Biochemist: Which surface of the ChsH2 C-terminal OB-fold domain-containing protein does this 71-residue minibinder cover?

Target sequence: MTTETESRPFNAASFYEFLKEGKFMGVRCRENGNVYAEARPIDPVSHSNDMEWHELSGRATLSTFTCISVAPASLEAKGYGRNNPYCTGIVTLEEGPRISARIAGVDASNPQNIRTGMALRLDLSEIDPEEPGLVFRPA

Starting binder: NIYLAYSDDPEAVLEMLSLIIDFLGSKGEYKELAARLRRAHNRYRGDVPRLIRVMKRLMAEYGIEFEPHHN

Structural biologist: Mainly a set of β-strands and the loops beside them. The binder's first strand pairs with the target's backbone at F65 and C67, while its first helix lies across target residues including T64, T66, I68 and I90. Binder D9 and E11 form salt bridges with target R98. All the structures and binding outcomes we discuss are computed, not measured.

Biochemist: Each step builds on the best design so far. In the model, does M to W at position 16 tighten or loosen the complex?

Structural biologist: It loosens the modelled complex greatly, so methionine stays. Binder M16 rests against target T64, F65, T66, G89 and I90, whereas the tryptophan variant cannot be placed reliably. The rigid indole is probably too bulky for this site.

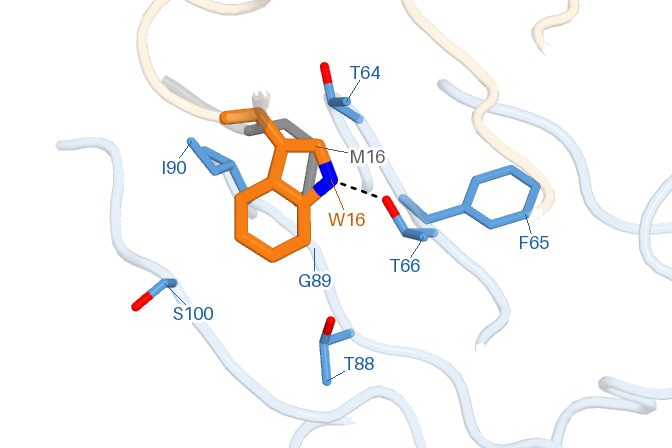
M to W at position 16, with the old side chain gray, the new one orange and target residues, including T64, F65 and T66, blue. Throughout, dashed lines are the polar contacts of just the one model drawn; the description keeps to bonds found in a majority of the models.

Biochemist: How do F to W at position 23 and K to L at position 27 look for binding?

Structural biologist: Unremarkable: predicted binding is about the same, and neither is kept. Tryptophan retains phenylalanine's contacts with target I68 and V70, reaches A71 and hydrogen-bonds to Y86. Leucine settles on target P72, which lysine only grazes. Binder A5 loses its backbone hydrogen bond to target T64, possibly offsetting these gains.

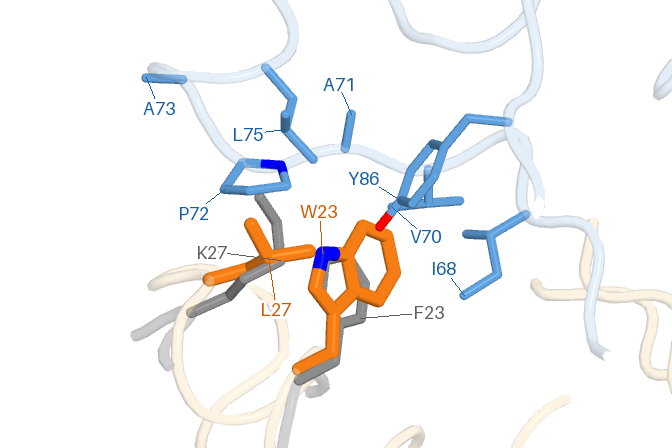
F to W at position 23 and K to L at position 27, beside target V70, P72 and Y86.

Biochemist: What do you predict for target engagement with L to A at position 4 and V to T at position 13?

Structural biologist: Probably much stronger engagement, and both carry forward. These strand and helix positions hardly meet the target, before or after. Elsewhere, the backbone hydrogen bond to target T64 passes from binder A5 to A12, and binder E15 gains a salt bridge with target R98. Binder L19 picks up target G89 as M16 leaves G89 and I90. The helix may be seating differently, but neither substitution can be credited alone.

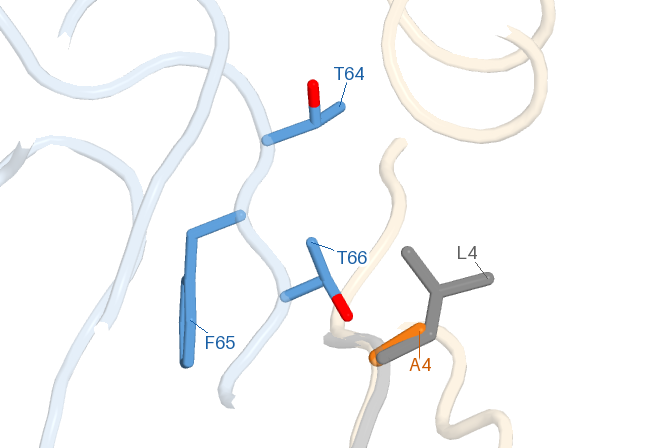
L to A at position 4, beside target T64, F65 and T66.

Biochemist: Suppose we introduce Y to V at position 6 and L to M at position 19. What happens to binding?

Structural biologist: It is predicted to weaken, so both are dropped. Valine gives up tyrosine's glancing contact with target T64. Methionine covers target T88, G89 and I90 as leucine does, but misses S100. Binder E15 also loses its salt bridge, so the cost may be spread along the helix.

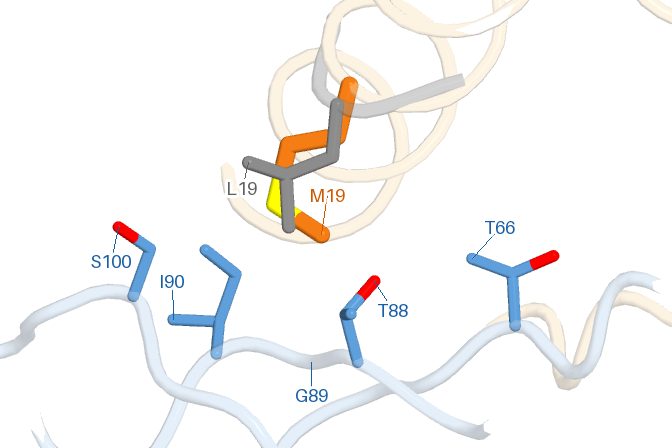
L to M at position 19, beside target T88, I90 and S100.

Biochemist: Do M to S at position 16 and L to Q at position 19 weaken or strengthen the grip?

Structural biologist: They weaken the predicted grip severely. Two nonpolar side chains lying against the sheet give way to hydrogen bonds, serine's to target T64 and glutamine's to S100. These probably cannot repay the lost packing, though the pair leaves each position's share unclear.

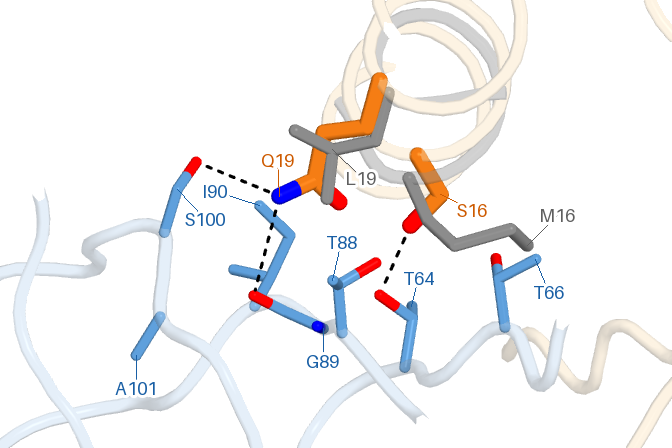
M to S at position 16 and L to Q at position 19, beside target T64 and S100.

Biochemist: Does Y to M at position 3, with D to G at position 9, improve binding?

Structural biologist: No, predicted binding is far worse. Binder Y3 lies against target F65, P111 and Q112, with backbone hydrogen bonds to T66 and C67; methionine contacts only target I68. Glycine forfeits aspartate's salt bridge to target R98. Either the lost strand pairing or the lost charge could be responsible.

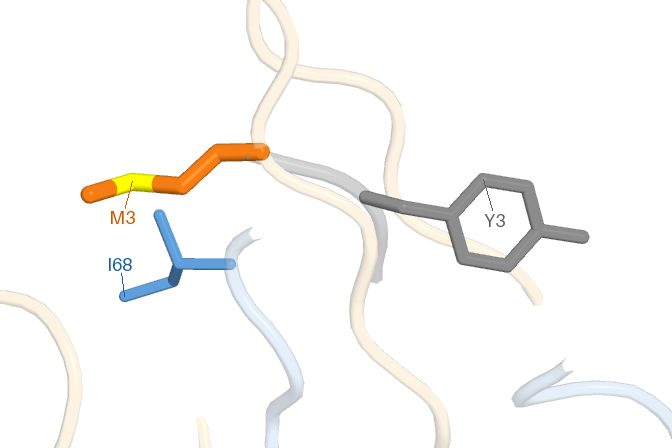
Y to M at position 3, near target I68, with the old binder laid onto the new pose.

Biochemist: Does M to I at position 16 make the modelled complex tighter or looser?

Structural biologist: Looser, in the model. Isoleucine still meets target T64, F65 and T66 and adds G89, but binder L19 loses that glycine contact and binder A12 its hydrogen bond. A β-branched side chain may fit less comfortably than flexible methionine.

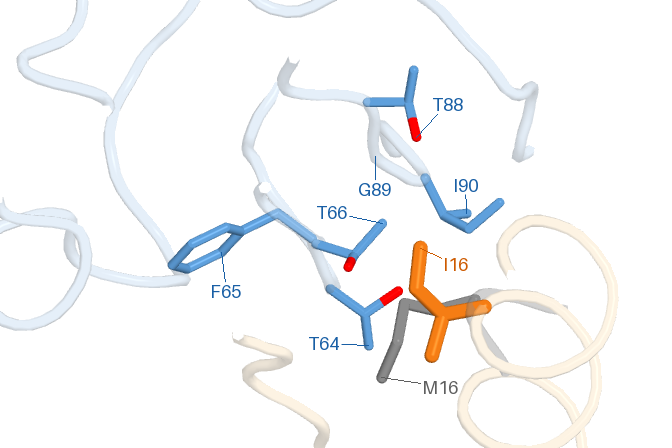
M to I at position 16, beside target T64, F65, T66 and G89.

Biochemist: What is the outlook for E to Y at position 15 with F to L at position 23?

Structural biologist: Poor; predicted binding deteriorates. Tyrosine keeps target I90 and adds I99 and S100, but sacrifices the salt bridge to R98. Leucine holds target I68 and P72 while releasing V70 and A71. The cost could come from either position.

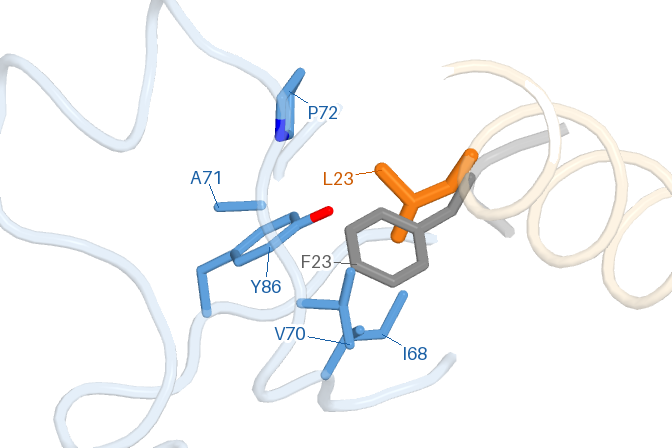
F to L at position 23, beside target I68, V70, A71 and P72.

Biochemist: Predict the consequence of M to Y at position 16.

Structural biologist: Probably far weaker engagement. Methionine's packing against target T64, F65 and T66 gives way to a model with no dependable binding arrangement. As with tryptophan, I infer that there is too little room for a ring.

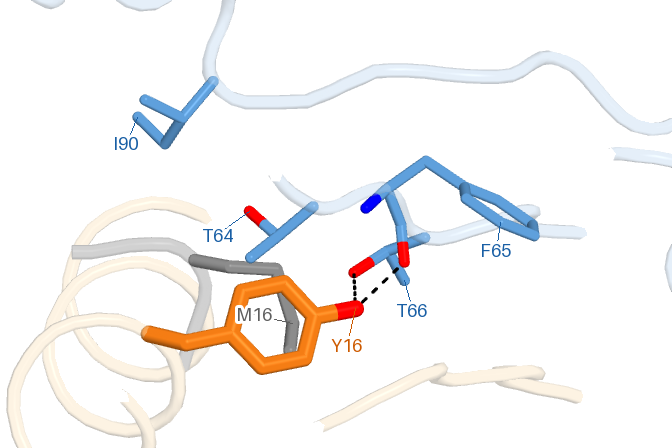
M to Y at position 16, beside target T64, F65, T66 and I90.

Biochemist: If the binder carries T to R at position 13, what happens?

Structural biologist: Binding is expected to weaken sharply, so threonine stays. It only brushes target T64, and arginine finds no lasting partner. Binder A12 loses its hydrogen bond, while binder E29 gains contact with target P72. These small shifts don't explain so large a drop.

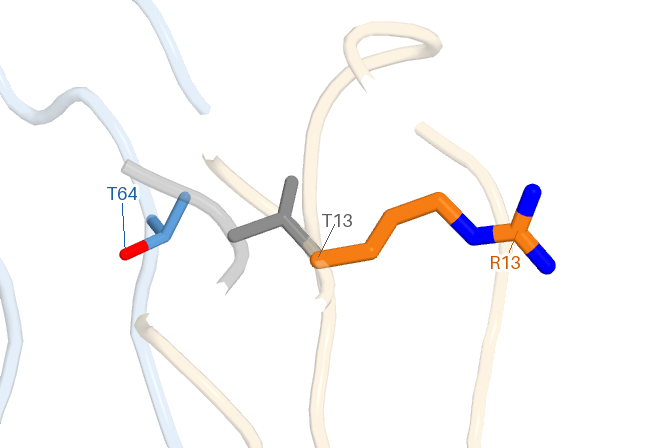
T to R at position 13, near target T64.

Biochemist: Is the grip weaker or stronger with E to M at position 15 and N to Q at position 71?

Structural biologist: Stronger in the prediction, and both are kept. Methionine stays on target I90 and packs against R98 in place of the salt bridge, while binder E11 pairs with that arginine. Glutamine preserves asparagine's hydrogen bond to target T116, adds others to the backbone of I114 and T116, and leans on R115. Its extra reach may help, although neither substitution is tested alone.

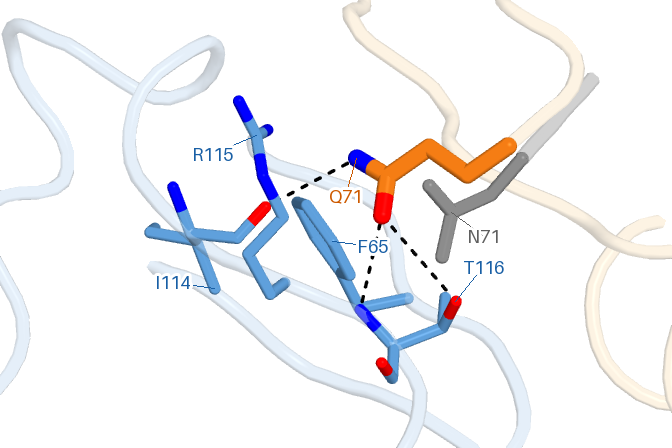
N to Q at position 71, beside target I114, R115 and T116.

Biochemist: Do I to L at position 2 and M to A at position 16 improve binding?

Structural biologist: No, they make predicted binding much worse. Leucine keeps target I68 and adds T66, but alanine reaches only T64, abandoning F65 and T66. Binder Y3 and A12 each lose a backbone hydrogen bond. I suspect alanine leaves methionine's space underfilled.

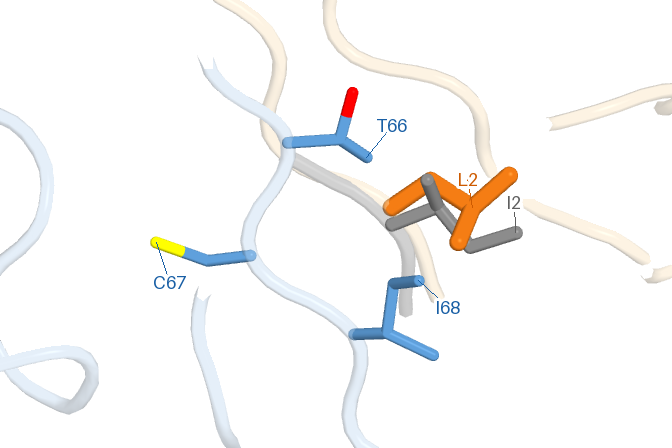
I to L at position 2, beside target T66, C67 and I68.

Biochemist: Does F to I at position 23 tighten or loosen the complex?

Structural biologist: It tightens the modelled complex and joins the best design so far. Isoleucine keeps target V70 but lets go of I68. Binder L19, L24 and S26 gain contacts with target T88, V70 and P72 respectively, although binder N1 loses its hydrogen bonds to target S69. Isoleucine's shape may let the helix settle against the target loop.

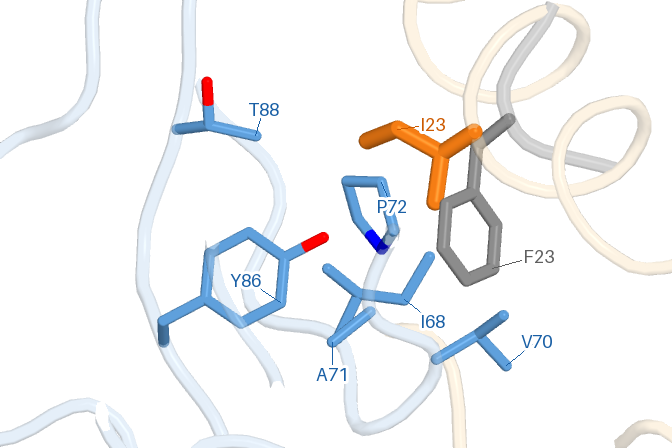
F to I at position 23, beside target I68, V70 and P72.

Biochemist: How does M to V at position 16 look alongside K to W at position 27?

Structural biologist: Poor; computed binding declines. Valine retains target T64 and F65 and adds T66. Binder K27 by now forms a salt bridge with target E76 and a hydrogen bond to the backbone of target A71, and tryptophan trades both for broader nonpolar contact. Binder I23, L24 and S26 lose their hold on the loop, perhaps crowded out by the ring.

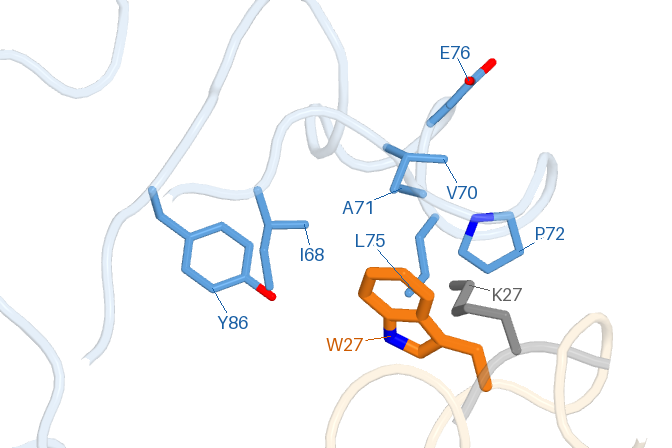
K to W at position 27, beside target V70, A71, P72, L75 and E76.

Biochemist: What engagement do you expect from T to R at position 13 together with M to I at position 16?

Structural biologist: I expect weaker engagement. Arginine, like threonine, scarcely reaches target T64. Isoleucine extends the packing to target T66, G89 and I90, but binder A12 loses its hydrogen bond and binder L19 leaves target S100. Each substitution also fares badly alone on an earlier design.

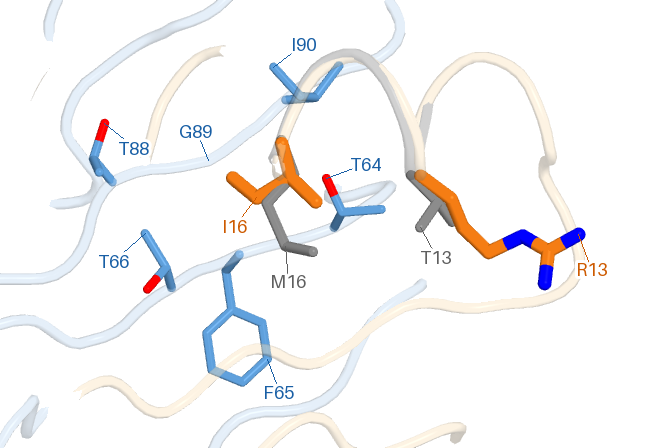
T to R at position 13 and M to I at position 16, beside target T64, T66 and I90.

Biochemist: Suppose we make D to E at position 9. What becomes of binding?

Structural biologist: Little change is predicted, so aspartate stays. Both acids form the salt bridge with target R98, suggesting that the extra length matters little in this binder loop.

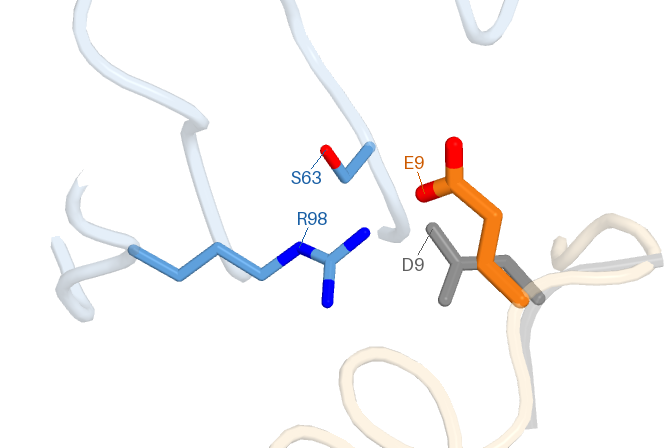
D to E at position 9, beside target S63 and R98.

Biochemist: Do L to N at position 19 and I to T at position 23 weaken or strengthen the grip?

Structural biologist: Neither; the predicted grip is essentially unchanged, and the pair is not kept. Asparagine swaps leucine's packing against target T88, G89 and S100 for a hydrogen bond to S100. Threonine, β-branched like isoleucine, stays on target V70. Binder Y3, E11 and A12 lose polar interactions, so the contacts don't readily explain this tolerance.

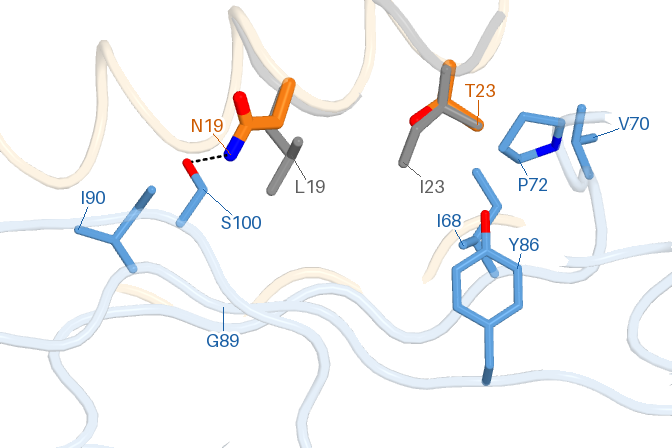
L to N at position 19 and I to T at position 23, beside target V70 and S100.

Biochemist: Does N to W at position 1, with M to N at position 16, improve binding?

Structural biologist: No, modelled binding is worse. Tryptophan turns a faint contact into packing against target C67, P85 and P111, with backbone hydrogen bonds to S69. The new asparagine keeps target T64 and F65 and hydrogen-bonds to T66 and the F65 backbone, while binder Y3 loses its bond to T66. The cost of burying an amide may outweigh these gains.

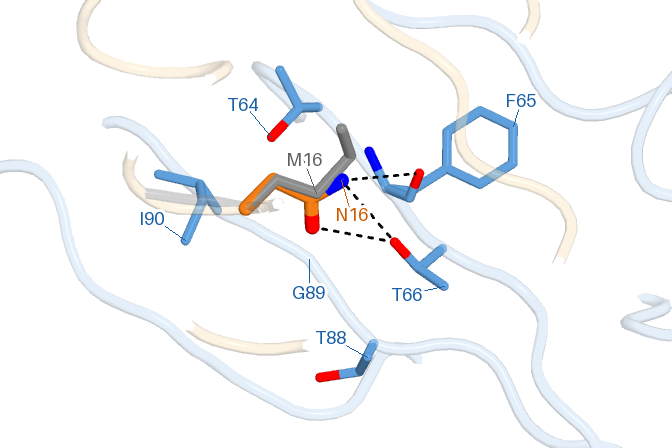
M to N at position 16, beside target T64, F65 and T66.

Biochemist: Which design comes out best overall?

Structural biologist: This one: NIYAAYSDDPEATLMMLSLIIDILGSKGEYKELAARLRRAHNRYRGDVPRLIRVMKRLMAEYGIEFEPHHQ

It carries L to A at position 4, V to T at position 13, E to M at position 15, F to I at position 23 and N to Q at position 71. It is predicted to bind far better than the start, with a confidently modelled interface.

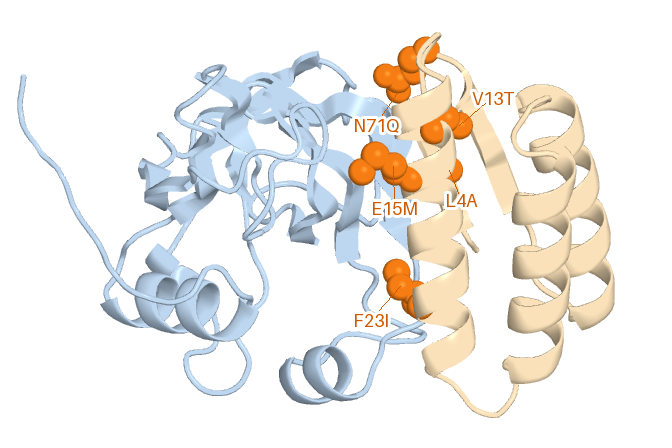
The final complex, with the target pale blue, the binder pale orange and side chains that differ from the start as orange spheres.

Biochemist: So what does this target want from a binder?

Structural biologist: The predictions favor a strand that pairs with target F65 and C67 through binder A5 and Y3, and a helix that lays flexible, unbranched M16 against target T64 and F65. Around target R98, they favor acids at binder positions 9 and 11. Binder L19 covers the sheet, though asparagine is tolerated alongside T23. At the target's V70 loop they favor binder I23 and L24, with K27 reaching target E76. Binder A4 with T13, and M15 with Q71, are supported as pairs.

They argue against arginine at position 13, against replacing binder Y3 and D9 together, and above all against replacing M16, especially with an aromatic ring. Extra contacts from one side chain are no guarantee of better predicted binding, so check what its neighbours lose.